The target is GTP-dependent dephospho-CoA kinase from Candidatus Thermoplasmatota.

Target sequence: MPSRSYEPPKRLALTPELVPLLRGEPPVFIRDECFPGSVTSGEGVVAVGDAVTKVLLDSGVVPSVAVVDGRTKRGPFEWGSQLEAFPRRIECRNRAGGIDRELWVAVRNALSSPPCLVLVEGEEDMAAIPAILEAEEGTLVLYGIPDRGVGVIPVSRRSKERAWRIVEGMVVEDGP

Starting minibinder: MSEKDIIDLLEGFIKELQELVEELEKEIKENGEGSEELKKLLNEVDVTIFNLKIELYMIKDEFEEQ

Predicted structure:
Amino acid sequence: MPSRSYEPPKRLALTPELVPLLRGEPPVFIRDECFPGSVTSGEGVVAVGDAVTKVLLDSGVVPSVAVVDGRTKRGPFEWGSQLEAFPRRIECRNRAGGIDRELWVAVRNALSSPPCLVLVEGEEDMAAIPAILEAEEGTLVLYGIPDRGVGVIPVSRRSKERAWRIVEGMVVEDGP
Amino acid sequence: MSEKDIIDLLEGFIKELQELVEELEKEIKENGEGSEELKKLLNEVDVTIFNLKIELYMIKDEFEEQ
Repeated sequence: MPSRSYEPPKRLALTPELVPLLRGEPPVFIRDECFPGSVTSGEGVVAVGDAVTKVLLDSGVVPSVAVVDGRTKRGPFEWGSQLEAFPRRIECRNRAGGIDRELWVAVRNALSSPPCLVLVEGEEDMAAIPAILEAEEGTLVLYGIPDRGVGVIPVSRRSKERAWRIVEGMVVEDGP
Repeated sequence: MSEKDIIDLLEGFIKELQELVEELEKEIKENGEGSEELKKLLNEVDVTIFNLKIELYMIKDEFEEQ
């Protein structure tokens, strides 16, 4: 049976109506003081954001996929040699307020052969959506919530349906 | 046991564990830095809550397909 493959448009842009859906409470939450002790293995883990990724790496946990700001590419002192834990890396761009095709394809590729680092020039937090839609059920997508802790989205039929509804509400921008 | 009964049971258990976390945190603050055994227990309870929440989320996902 051939597998379904979604072709992302050149860009999906957020609308004001979608912002509250993205800022809602996570399905599962880990307080800063408890992280990463609740996450004991990087297998099946997608870490979105520099802070979450750094805490995992500091504790010896290498996530299957990490999506971080492109500035870490130019600031080795902030990371030291920690990013060398990833045998593969993919660079892409993603403009604020949406999901460029580059980001979607990078996340898909990273998931196909983990562990993989995705270095994003621009804004990386929207990567959670393609991660949910592309990952196998049972994968955990982790993202930081400033000054509070870590949000955890288990990839499931429900979370994929919710992520898909968010994508369907975004504005498709196929222009240059 | 019905699907709703299982979900209600797990939600109740999680709430009880969360109350335990609050009590342990209070006890640790009152006893200062010397509460290593309490801190270890707090960590074990937090891990248990995390695993139960993941399982609950997946169970709700399965039942809501019906």

All structures and outcomes here come from comparing computed predictions, not from measurements.

## Mutant 1: L42F, F50H, D61W

In the starting binder, L42 grazes target R31, F50 rests on target V28, I30, S38 and V152, and D61 hydrogen-bonds to target S156 and the R158 backbone. Should these mutations be adopted, the target is predicted to be held more weakly. No reliable pose emerges, so lost packing and hydrogen bonds are only plausible causes.

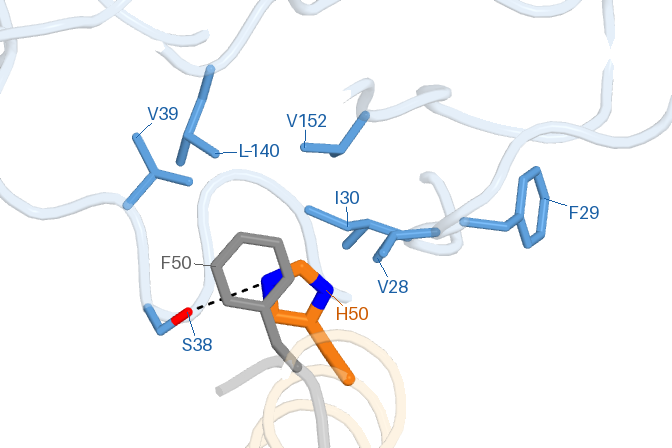
F50H near target V28, I30 and V152, with the old side chain gray, the new one orange and target residues blue. In every panel, a dashed line is a polar contact in that particular model; the discussion ignores those that don't recur across predictions.

## Mutant 2: V21P, E25R, F50D

On the binder's first helix, V21 brushes target R31 and E25 forms a salt bridge with it; on the second, F50 covers a largely hydrophobic patch. Swapping in these mutations is expected to leave a weaker binder. Its placement is uncertain, but proline could distort the helix, arginine could repel R31, and aspartate suits greasy surfaces poorly.

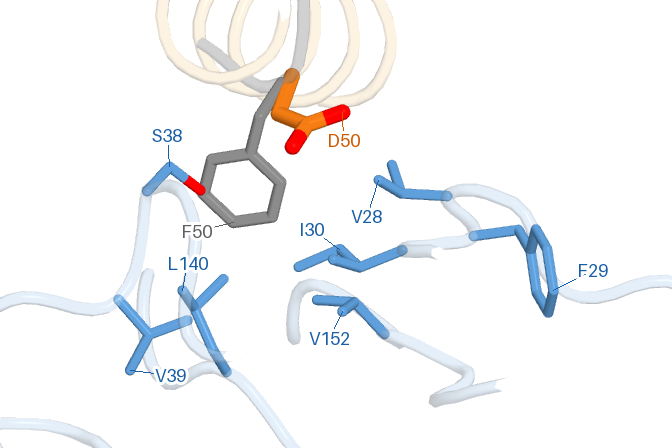
F50D beside target V28, I30, S38 and V152.

## Mutant 3: F50I, N51H, E64W

Binder F50 occupies that same patch, N51 has no lasting contact, and E64, in the tail, pairs with target R158. The binder bearing these mutations is predicted to stick better than the start, and becomes the working design.

I50 meets target I30, C34 and S38, H51 hydrogen-bonds to the S38 backbone, and W64 lies against target R157, R158 and E161. Binder Y57 also gains contact with R158. The added hydrogen bonding and tryptophan's broad face may both help, though no mutation can be credited alone.

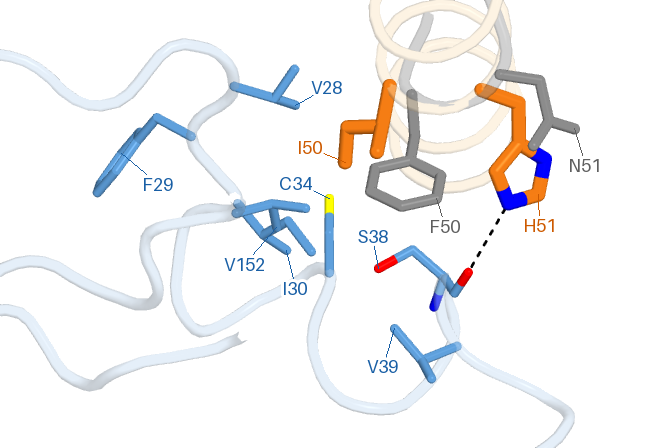
F50I and N51H with target I30, C34 and S38.

## Mutant 4: I50L, D61W

Binder I50 touches target I30, C34 and S38, while D61 hydrogen-bonds along target S156 to R158. Introduced into the working design, this pair is a large predicted setback for binding. The mutant has no dependable pose; tryptophan may be unable to replace aspartate's compact polar network.

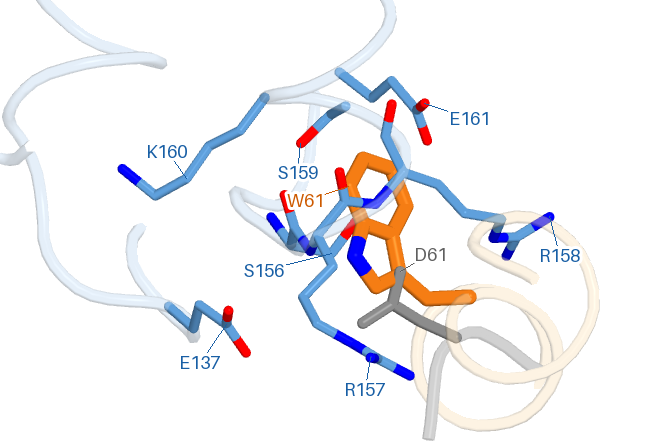
D61W overlaid on the earlier pose, near target S156, R157 and R158.

## Mutant 5: I50L, Y57F

Binder I50 changes again, now alongside Y57, which leans on target P27, P154 and R158. Following these mutations, predicted binding is sharply reduced. Both look conservative, and without a trustworthy pose, contacts cannot tell us whether altered branching or the missing hydroxyl matters more.

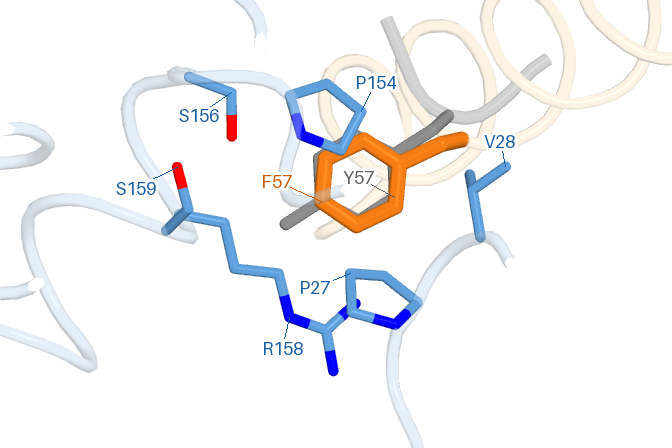
Y57F beside target P27, P154 and R158.

## Mutant 6: E25A, L42F, D61W

Binder E25 and L42 only skim target R31 in the working design, whereas D61 bonds to target S156 through R158. Should this trio be adopted, the modelled hold on the target will be far weaker. The pose is unresolved. D61W recurs in losing mutants, which makes it a suspect, though it is never tested alone.

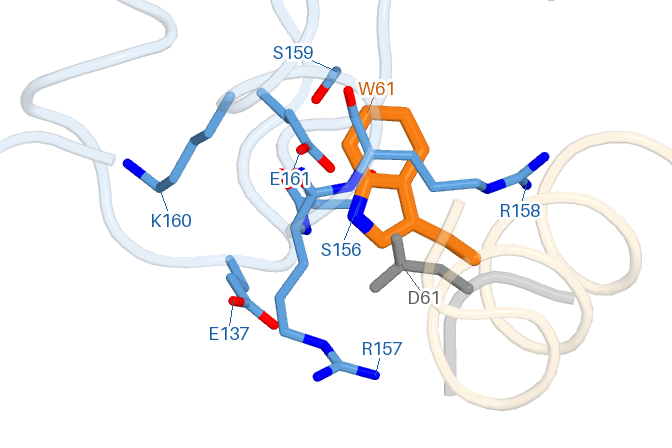
D61W superimposed on the earlier pose, with target E137 and S156 to E161.

## Mutant 7: K53Q, I54N, M58H

Along the binder's second helix, K53 touches target V28, I54 touches V28 and L140, and M58 touches S156. Swapping in these polar residues is predicted to make a much weaker binder. No convincing pose results, perhaps because the target's strands need nonpolar partners.

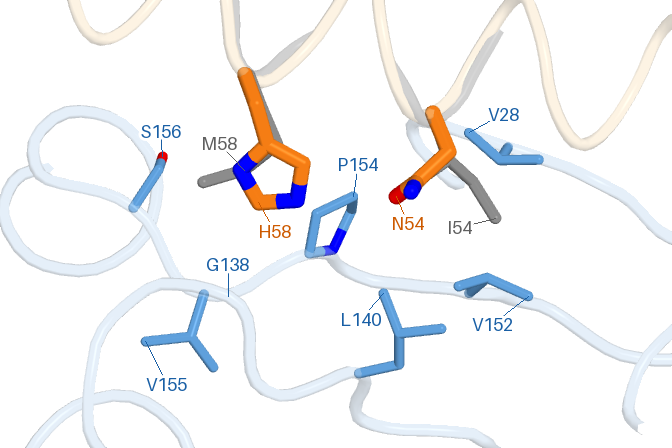
I54N and M58H laid onto the earlier pose, near target V28, L140 and S156.

## Mutant 8: V47I, M58F

Binder V47 sits against target S38, and M58 against target S156. The binder bearing these larger side chains is expected to stick better than the working design, so both carry forward.

I47 adds target C34, while F58 spreads over target G138, L140, P154 and S156. Fuller packing probably outweighs a lost backbone hydrogen bond between binder D61 and target R157.

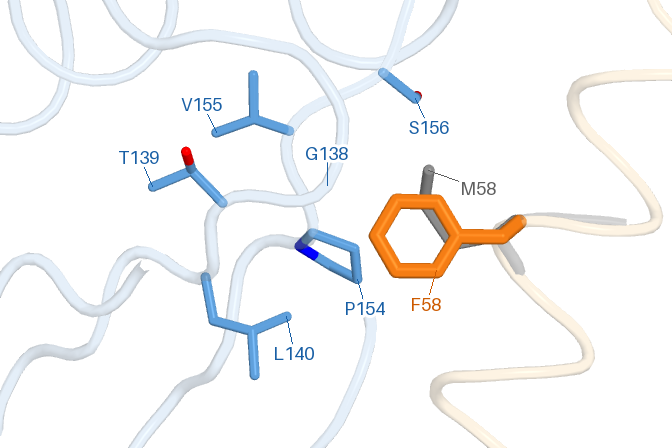
M58F with target G138, L140, P154 and S156.

## Mutant 9: N43I, D46E, K60Q

Binder N43 lightly touches target R31, E33 and C34; D46 pairs with R31 and contacts C34; K60 grazes target R158. Introduced together, these mutations are a predicted improvement for binding and join the working design.

I43 settles against target E33, E46 adds packing on R31 to aspartate's contacts, and Q60 stays peripheral. Binder W64 gains a backbone hydrogen bond to target R157. Glutamate's reach and isoleucine's nonpolar surface may make a snugger fit.

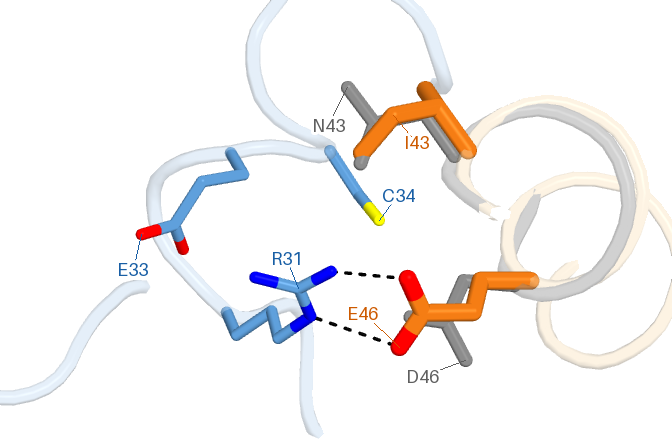
D46E and N43I beside target R31, E33 and C34.

## Mutant 10: E11F, L38V, W64E

Binder E11 and L38 have no regular target partners, while W64 contacts target R157, R158 and E161. Following these mutations, computed binding falls steeply.

E64 forms a salt bridge with target R158, but binder Y57 loses R158 and K53 loses target V28. F11 and V38 remain off the interface, so losing tryptophan is the likeliest cause, although effects on the fold are possible.

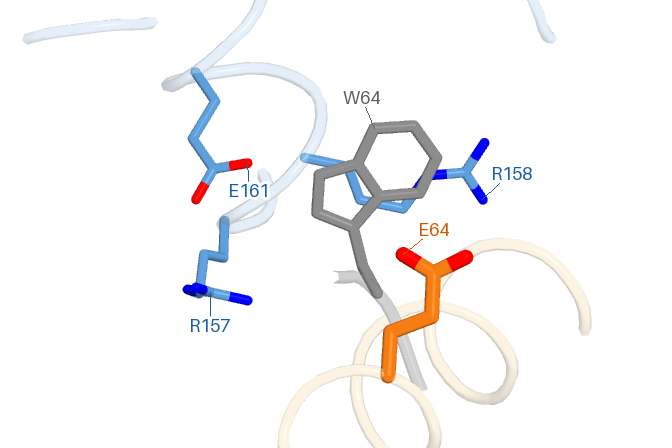
W64E near target R157, R158 and E161.

## Mutant 11: I28T, T48K

Neither I28, on the binder's first helix, nor T48, on its second, consistently touches the target. Should both mutations be adopted, the target is expected to be held more weakly.

The new residues also lack steady contacts, while binder E25 gains a salt bridge to target R31 and W64 gains packing against target R157. These contacts do not explain the decline.

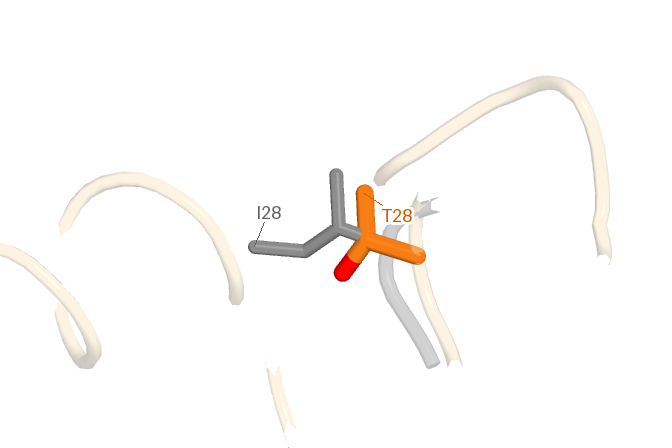
I28T, with no target residue close enough to draw.

## Mutant 12: L42D, I47L, E62D

Binder L42 and E62 skim target R31 and R157, respectively, and I47 nestles against target C34, G37 and S38. Swapping in this set leaves a far weaker predicted binder.

D42 pairs with target R31, but L47 loses S38 and D62 has no stable contact. Binder H51 and W64 also lose their hydrogen bonds to the target. Leucine's different shape may unsettle the helix's fit, or aspartate may disturb the binder's own packing.

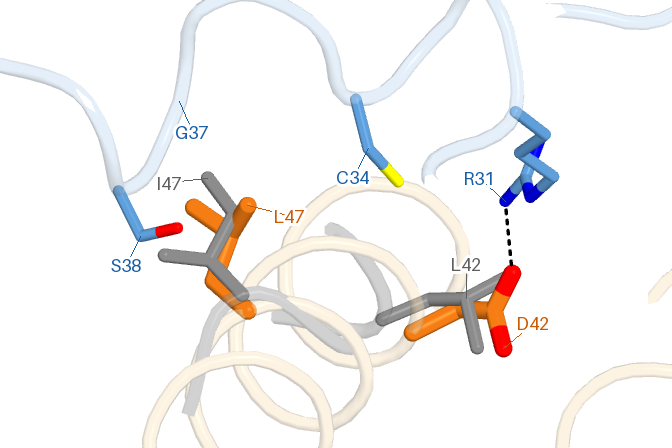
I47L and L42D with target R31, C34, G37 and S38.

## Mutant 13: E46R, I47G, F58H

Binder E46 pairs with target R31, I47 lies on the target helix around G37, and F58 covers target L140 and P154. The binder bearing these mutations is predicted to stick far worse than the working design. It cannot be placed reliably; charge repulsion, glycine's flexibility and lost hydrophobic surface could all contribute.

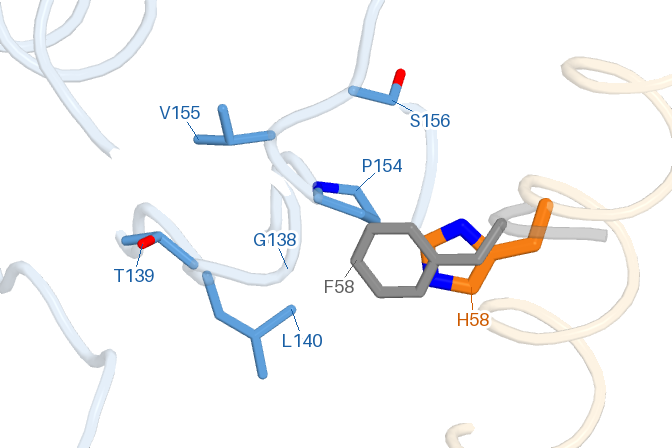
F58H near target G138, L140 and P154.

## Mutant 14: L9E, E27K

L9 and E27 sit on the binder's first helix without persistent target contacts. Introduced into this binder, the mutations are roughly neutral for predicted binding and are not kept. Neither new side chain engages the target, which probably explains the indifference.

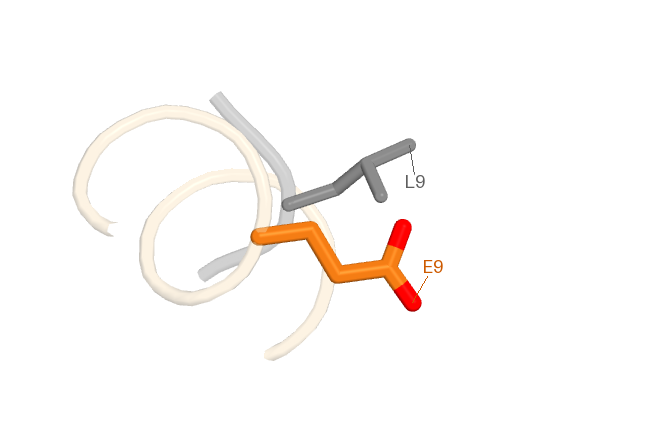
L9E, with no target residue within drawing distance.

## Mutant 15: I50Y, F58N

Binder I50 now rests on target I30 and S38, and F58 on target G138, L140, P154 and S156. Following these mutations, modelled binding is greatly reduced.

Y50 adds target V28, but N58 disengages. Binder I47 loses target C34 and S38, and H51 trades the S38 backbone for its side chain. New polar contacts from binder E25 and Y57 apparently cannot offset the lost packing.

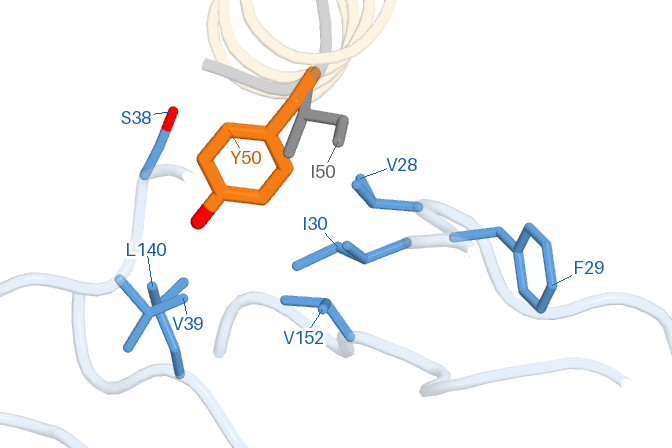
I50Y beside target V28, I30 and S38.

## Mutant 16: L42Y, Q60E, D61Y

Binder L42 brushes target R31, Q60 brushes target R158, and D61 hydrogen-bonds to target S156 and the neighboring backbone. Should these mutations be adopted, the predicted grip on the target will be much weaker.

Y42 and Y61 hydrogen-bond to target R31 and E161, respectively, and E60 pairs with R158. However, D61's network disappears, and binder Y57 and W64 lose backbone hydrogen bonds. Those close interactions seem worth more than their replacements.

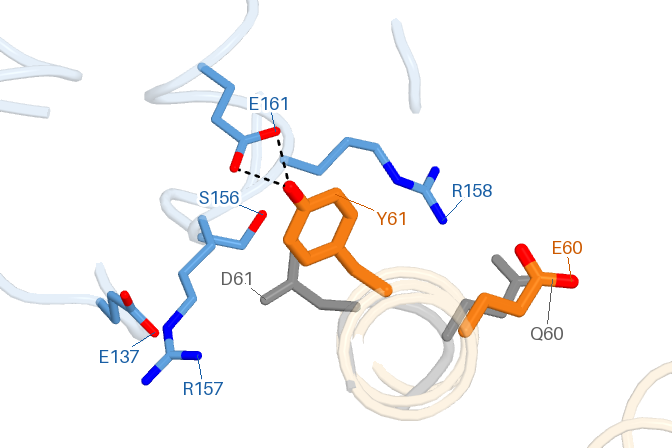
D61Y and Q60E with target S156, R157, R158 and E161.

## What this target wants

The best design is mutant 9, carrying N43I, D46E, V47I, F50I, N51H, M58F, K60Q and E64W. It has a confidently modelled interface and is predicted to bind far better than the start.

Final sequence: MSEKDIIDLLEGFIKELQELVEELEKEIKENGEGSEELKKLLIEVEITIIHLKIELYFIQDEFWEQ

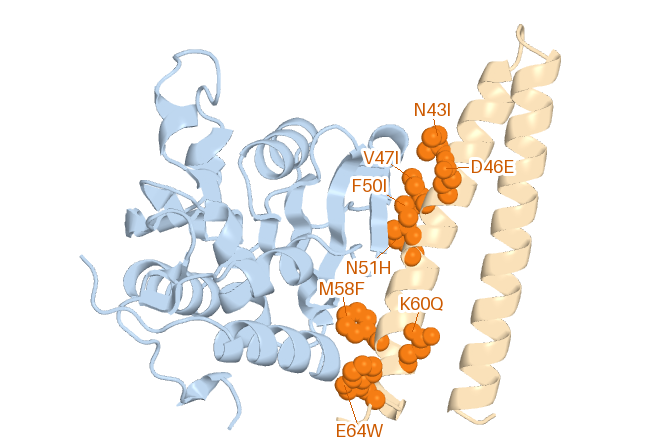
The final complex, with the target pale blue, the binder pale orange and side chains that differ from the start as orange spheres.

The predictions favor a hydrophobic stripe along the binder's second helix: isoleucines at 43, 47 and 50 against the target's E33 to S38 helix, I54 on target V28 and L140, and aromatic Y57 and F58 around target P154. In the tail, they favor tryptophan at 64 against target R158 and E161.

Polar contacts complete the fit: acidic E46 for target R31, H51 for the target's S38 backbone, and compact D61 for target S156 to R158.

Because mutations come in groups, each preference is an inference. Still, the predictions argue against bulky aromatics at 61, polar replacements at 54 or 58, and assuming leucine can replace isoleucine at 47 or 50. They also discourage trading established packing or backbone hydrogen bonds for a new salt bridge.